# Side-chain changes in a minibinder against a VapC toxin

The target was a VapC family toxin from a type II toxin-antitoxin system of Burkholderiales.

Target sequence: MSADLLEGGYLLDTNVLSELMREAPAPEVLHWFAAQTSNRLYTCTINQAETLAGIAVLPAGKRRDALARAAQQIFEDGFAGRCLAFGSGSAEQFALVIAQRKRMGRPIEAVDAQVAAVALAAHLKLVTRNAKDFAGIDSLEVINPWQPH

Starting binder, 92 residues: MSEEEIRQKAFMEAADYLFELQRKGGLTSLEILDELEERYKDNPDIQKVVKYFRRKAKKSGGDKAYYALPFAYKEFYRLSHGKSDIAEELSQ

Predicted starting complex, target first:
């Protein structure tokens, strides 16, 4: 049976990218990733910043330098043209996300709200291990590839 | 079994073997790609994929699983289903 009727893309959160780069990624995450067409997979500059910052705080040495080169290659080559910026195009979505979560009594961290705003503005589904962190955000579909539906 | 089904099965076997080597640990990305090259030395379609991702792994210093391996797994998996993300590049 073909599942060919749904279109759209996916924004991969930092924890999904980190999992795929482990020595032995969780099979369900790797299989989910493998099943998708690559030109529908996105990430964003917030995830890039988190990745680079995590590497920058490591002790200086060959390992840090190798990780920095790998991260550069992932964002420049693997996600070429598909690493979306948080900017004025998503600012309205950011404000709506903040307000929605405040009304629920469950304020969202600003970094997560920026990621959600990028996904909403680009009409992408958010892929993350931490689906609870994005609960209750209107129009945002959240997928946890560690928990196949 | 048709010729295409034989090709697709070989791609899935390559994906499974790659993942097995990752799970064992102790190998760099380049060493894993070398294992695939030797195991499938008589399969030119798999050799093209290995060559492409060996180039990518060298750019990242050959470190385990940072860039080349999850994308290599993905390409083998997709080829096993009659798809490709890098078809144009593999034809070169």

The site spanned two stretches of the target. One ran from L20 to L41 and combined nonpolar helical surface with loops that exposed backbone groups. The other, from A66 to F79, was helical and included the acidic D77. The binder faced them mainly with helix 4, supported by helices 1 and 3.

All structures and effects described here were computed, not measured. Each round made one or two changes to the incumbent, the best design so far, and was judged against it.

## Round 1: Y67W

With Y67W, the binder was predicted to grip the target about as well as before. In helix 4, Y67 had lain against target Q73, I74, D77 and G78 and hydrogen-bonded to D77. Tryptophan lost that bond and rested on target A70, Q73 and I74. Its broad ring may have compensated for the missing hydroxyl. The starting design remained the incumbent.

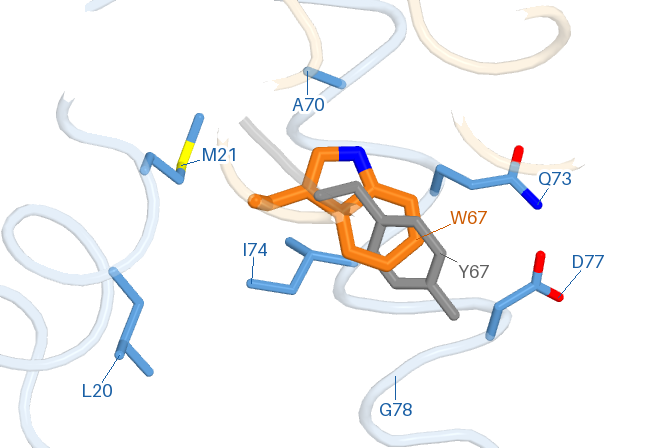
Y67W near target A70, Q73, I74 and D77, with the old side chain gray, the new one orange and target residues blue. Throughout, dashed lines are the polar contacts of just the one model drawn; only those that persist from model to model count as bonds in the text.

## Round 2: S60A

The computed effect of S60A was neutral. S60, in binder helix 3, had only grazed target Q73, whereas alanine packed against it. Alanine generally suits a helix, but this small added contact brought no evident benefit, and the change was not kept.

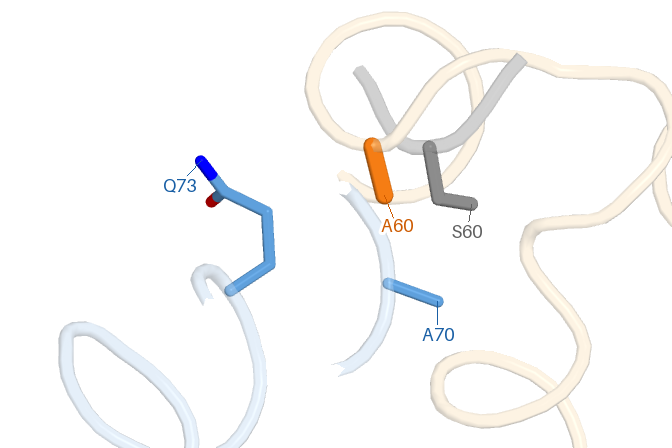
S60A beside target A70 and Q73.

## Round 3: Q22K/Y73W

After Q22K/Y73W, modelled binding fell sharply. In helix 1, Q22 had hydrogen-bonded to the backbone of target E23; lysine bonded to that of target R22 instead. In helix 4, tryptophan preserved Y73's packing on target L30, H31 and A34 but lost the hydrogen bond to H31. Binder F19 also left target P27. Either the new charge or the larger ring could have disturbed the fit, and both were discarded.

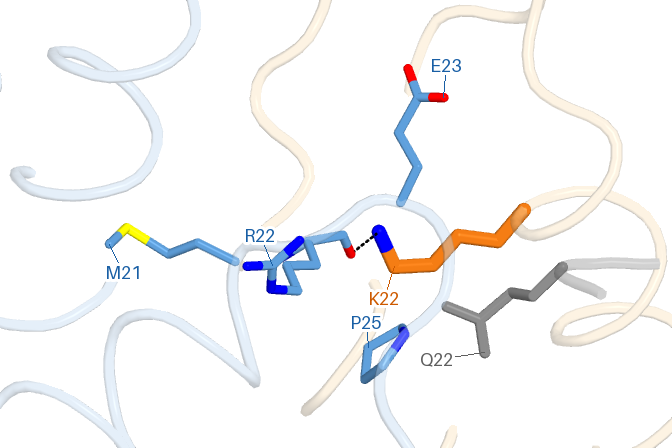
Q22K near target M21, R22, E23 and P25.

## Round 4: G61Y/F71V

G61Y/F71V was marked by a large drop in predicted affinity. Binder loop position 61 barely reached target R69 as either glycine or tyrosine. F71, in helix 4, had packed against target F33 and G78, but the shorter valine only brushed F33. Lost nonpolar packing was a plausible cause, although replacing a flexible loop glycine might also have been costly. Neither change was retained.

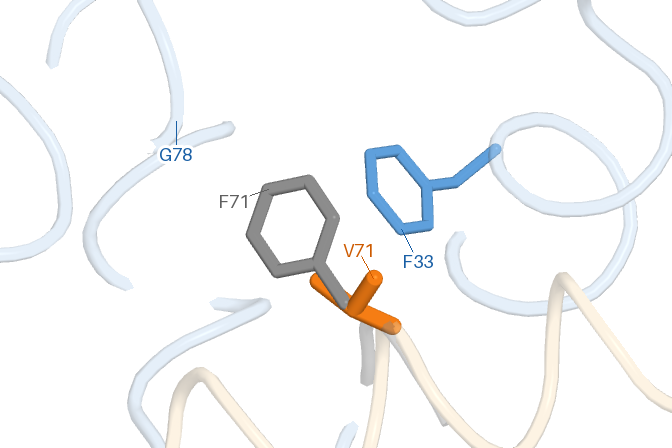
F71V with target F33 and G78.

## Round 5: R23E/K56A

R23E/K56A was expected to come out behind the incumbent. Binder position 23, in helix 1, stayed at the fringe of target A24. In helix 3, K56 had formed a salt bridge with target D77 and a backbone hydrogen bond to target Q73, while alanine made no lasting contact. The missing charge pair offered the simplest explanation, though R23E could have contributed. The incumbent stood.

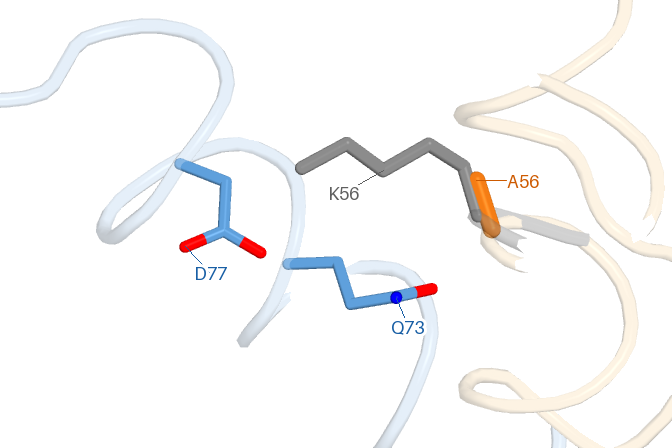
K56A opposite target Q73 and D77.

## Round 6: Q22M/S60A

Predicted binding improved with Q22M/S60A. Methionine gave up glutamine's hydrogen bond to the target E23 backbone and settled against target P25, whose nonpolar ring suits a flexible, hydrophobic partner. Binder A60 packed on target Q73, and its backbone hydrogen-bonded to target R69.

Because S60A alone had been neutral, the gain probably came from methionine or from the two changes together. Both were carried forward in the new incumbent.

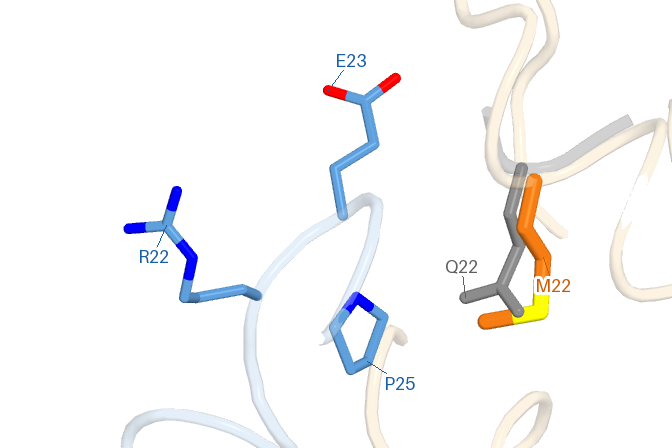
Q22M near target R22, E23 and P25.

## Round 7: K58E

With K58E, the modelled grip on the target was essentially unchanged. Neither lysine nor glutamate at this helix 3 position made sustained contact with the target, which probably explained why the charge reversal was tolerated. It was not adopted.

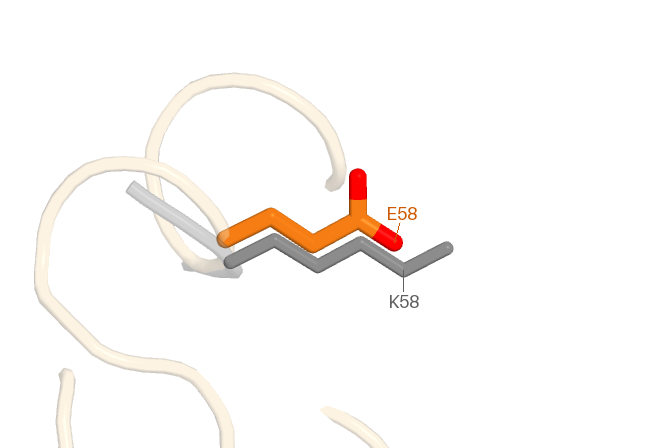
K58E, with no target residue close enough to be drawn.

## Round 8: K74R/R78Y

K74R/R78Y was a major setback for predicted binding. Both positions lay in helix 4. K74 had hydrogen-bonded to the backbone of target F33 and Q36, and arginine kept only the Q36 bond. R78 had bonded to the target Q36 backbone and to T37; tyrosine reached the backbone of Q36, T37 and S38.

Across the interface, binder Y67 lost its bond to target D77, and binder A60 its bond to target R69. The two bulky replacements may have shifted the binder's seating. The pair was rejected.

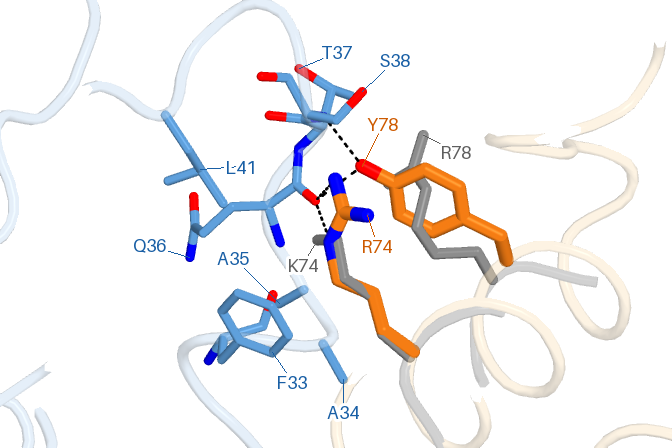
K74R/R78Y along target F33, A34, Q36, T37 and S38.

## Round 9: K74H

In the model, K74H moved binding steeply downward. Histidine still packed on target F33, A34 and S38 and bonded to the Q36 backbone, but the F33 backbone bond disappeared, as did binder R78's bond to target Q36. Shorter, stiffer and usually uncharged, histidine was probably a poor substitute for lysine among the backbone carbonyls at the end of this target helix. K74 was retained.

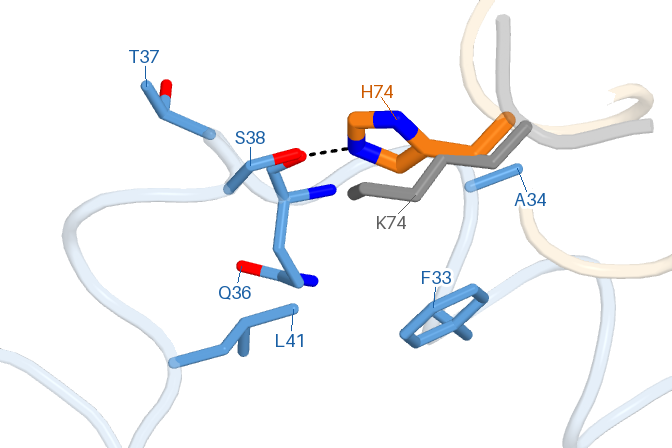
K74H beside target F33, A34, Q36 and S38.

## Round 10: K56Y/R78K

Computed affinity dropped heavily with K56Y/R78K. Tyrosine at binder position 56 contacted target Q73 and lost the salt bridge to target D77, although binder K59 formed one in its place. Lysine at position 78 made none of arginine's hydrogen bonds and merely skimmed target A34 and Q36 through S38. Positive charge alone evidently did not preserve that contact, but the cost could not be divided between the changes. Both were dropped.

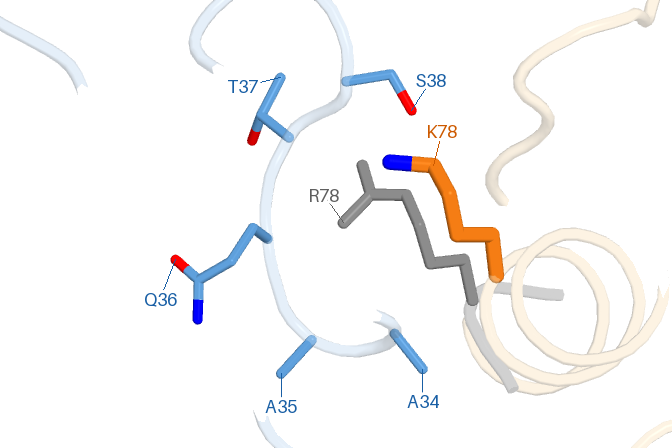
R78K near target A34, Q36, T37 and S38.

## Round 11: K56H/P70F

K56H/P70F was predicted to finish far behind the incumbent. Binder K56 had paired with target D77, and P70, in helix 4, had rested on target L20. The variant had no reliable bound arrangement, so new contacts could not be assigned. Histidine may have weakened the charge pair, and phenylalanine may have been too large for proline's space. The incumbent was kept.

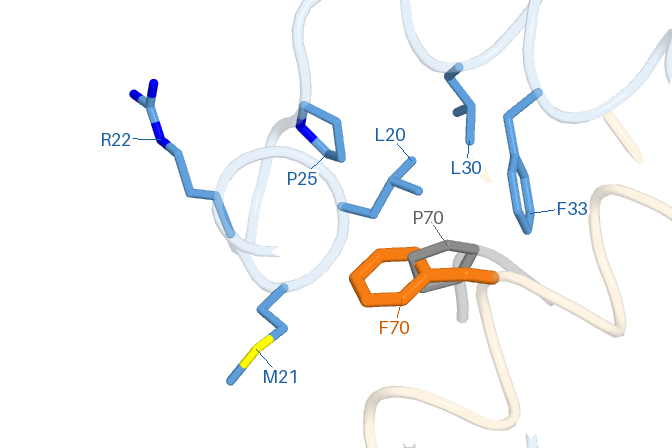
P70F among target L20, M21, P25, L30 and F33.

## Round 12: Y73L

Modelled binding worsened with Y73L. Leucine touched target L30 and A34, just as tyrosine did in the incumbent, so the local contacts did not explain the decline. Elsewhere, binder A60, Y67 and R78 lost hydrogen bonds to the target. The flat aromatic ring may have positioned helix 4 better than a branched side chain could, and Y73 stayed.

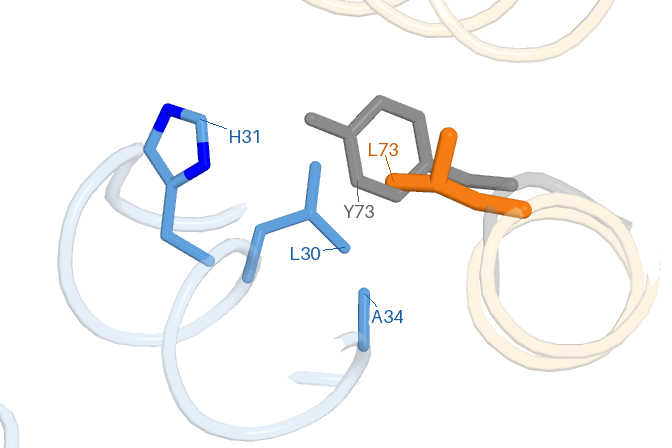
Y73L against target L30, H31 and A34.

## Round 13: Y67N/D85E

With Y67N/D85E, the binder was expected to hold the target less well. Asparagine only grazed target A70 and Q73, losing tyrosine's packing on target Q73, I74 and G78 and its bond to D77. In the binder loop beyond helix 4, glutamate reproduced D85's contacts with target S38. Together with the tolerance of tryptophan in round 1, this suggested a need for a large ring at position 67, though Y67N was not examined alone. Neither change was kept.

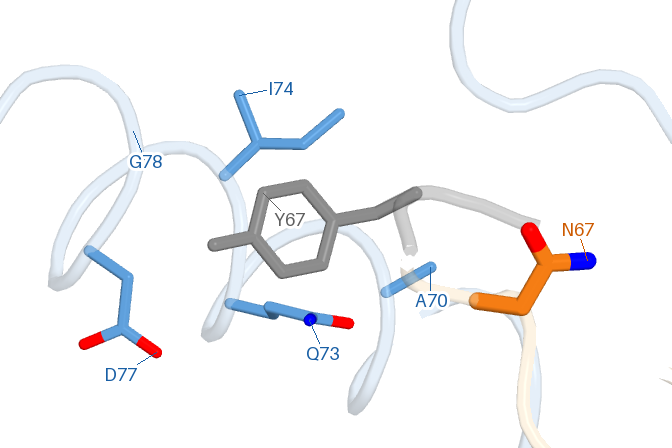
Y67N near target A70, Q73, I74 and D77.

## Round 14: Y67K/P70D

Y67K/P70D brought a severe predicted setback. No dependable complex emerged to show what replaced binder Y67's contacts around target I74 or binder P70's contact with target L20. The pair removed an aromatic ring and introduced two charges at largely nonpolar positions, where shedding water would probably be costly. It was discarded.

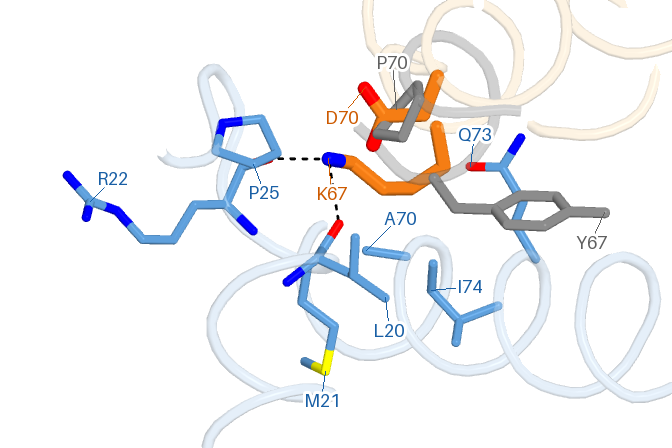
Y67K/P70D with target L20, M21, Q73 and I74.

## Round 15: P70E/Y73I

After P70E/Y73I, computed binding again moved far downward, and the binder's placement was uncertain. P70 had packed on target L20, and binder Y73 on target L30 and A34. Glutamate may have been ill suited to that hydrophobic surface, while isoleucine removed the ring whose replacement had been unfavorable in round 12. The incumbent was unchanged.

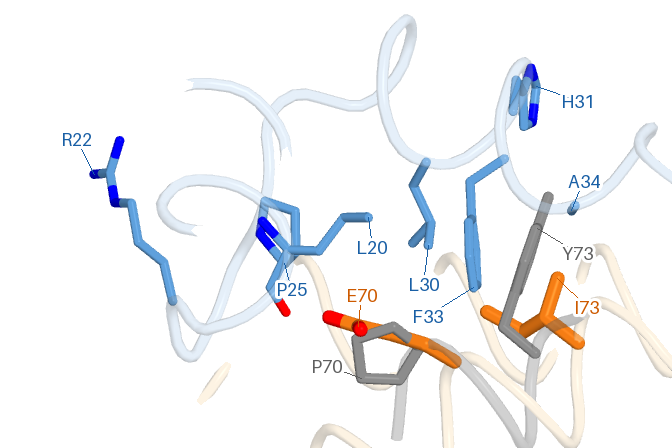
P70E/Y73I with target L20, L30, F33 and A34.

## Round 16: R78Y

R78Y alone lowered predicted affinity. Tyrosine kept arginine's bonds to the target Q36 backbone and T37 and added bonds to the backbone of A35 and T37. However, binder K74 lost its packing on target S38, and binder A60 its bond to target R69. The rigid ring may have gained local contacts at the expense of the overall fit. The decline was smaller than in round 8, suggesting that K74R had added to the damage there. R78 was retained.

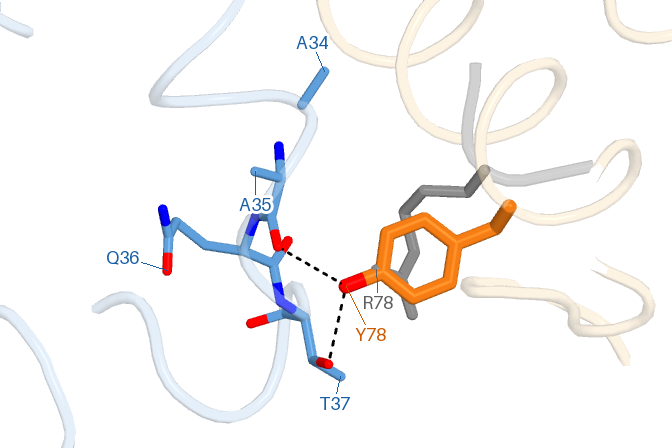
R78Y beside target A34, A35, Q36 and T37.

## Round 17: K74R/R78Q

K74R/R78Q was expected to come out level with the incumbent. Binder R74 packed on target F33, A34 and S38 without lysine's backbone bonds, and Q78 bonded to the target A34 backbone in place of Q36 and T37. Those particular hydrogen bonds therefore appeared dispensable. Arginine at position 74 may have been easier to accommodate beside a flexible glutamine than beside tyrosine. The pair was not carried forward.

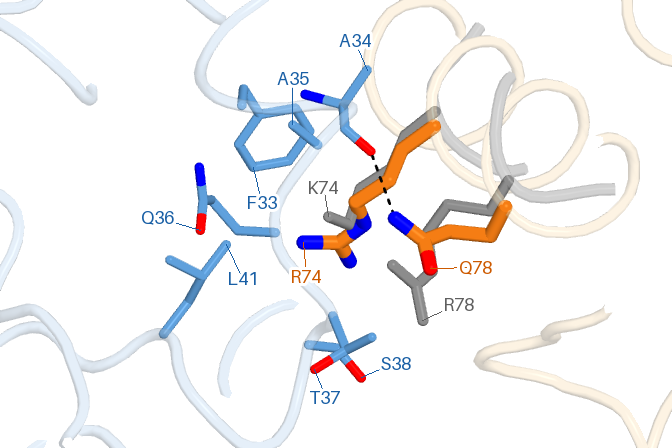
K74R/R78Q along target F33, A34, Q36, T37 and S38.

## Round 18: P70A

Predicted binding improved with P70A. Proline had packed on target L20, whereas alanine only lightly touched target L20, L30 and F33. Binder A60 and Y67 also lost their bonds to target R69 and D77, so the contacts did not account for the gain. Alanine restores the backbone NH that proline lacks, and may have let helix 4 form more regularly without adding bulk or charge. This design became the incumbent.

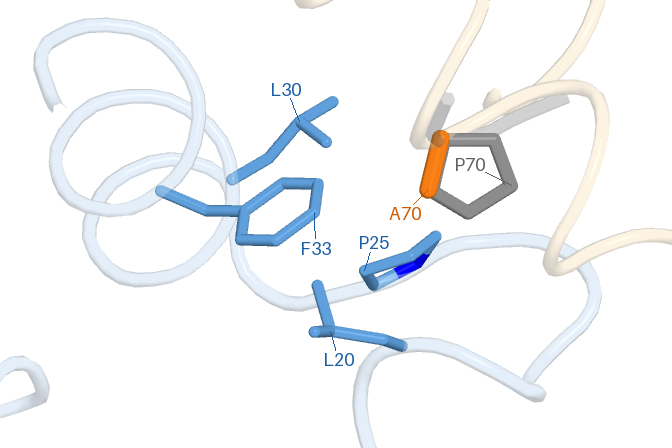
P70A among target L20, P25, L30 and F33.

## The final design

The best design overall was Q22M/S60A/P70A. It was predicted to bind better than the starting binder, with a confidently modelled interface.

Final sequence: MSEEEIRQKAFMEAADYLFELMRKGGLTSLEILDELEERYKDNPDIQKVVKYFRRKAKKAGGDKAYYALAFAYKEFYRLSHGKSDIAEELSQ

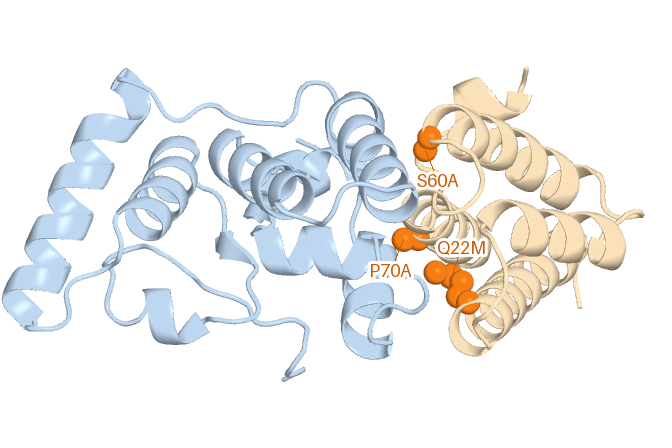
The final complex, with the target pale blue, the binder pale orange and the side chains that differ from the start as orange spheres.

## What the target wanted from a binder

The predictions favored an aromatic face on binder helix 4: a large ring at position 67 against target Q73 and I74, phenylalanine at 71 against target F33 and G78, and tyrosine at 73 against target L30, H31 and A34. Within that face, position 70 did best with a small, nonpolar alanine. Binder F19 and Y77 added packing on target P27 and A35, respectively, but were never varied.

Around this core, the predictions favored methionine at binder position 22 against target P25, together with alanine at 60, and lysine at 56 opposite target D77. Target F33 through S38 was best met by long, flexible, polar side chains, either K74 with R78 or R74 with Q78, while binder D85 bonded to target S38.

The clearest changes to avoid were leucine at binder position 73, histidine at 74 and tyrosine at 78, each unfavorable alone. Removing the rings at 67 or 71, replacing K56, or putting bulk or negative charge at 70 also accompanied predicted losses, though only in paired changes. Throughout, a side chain's fit appeared to matter more than how many hydrogen bonds it made.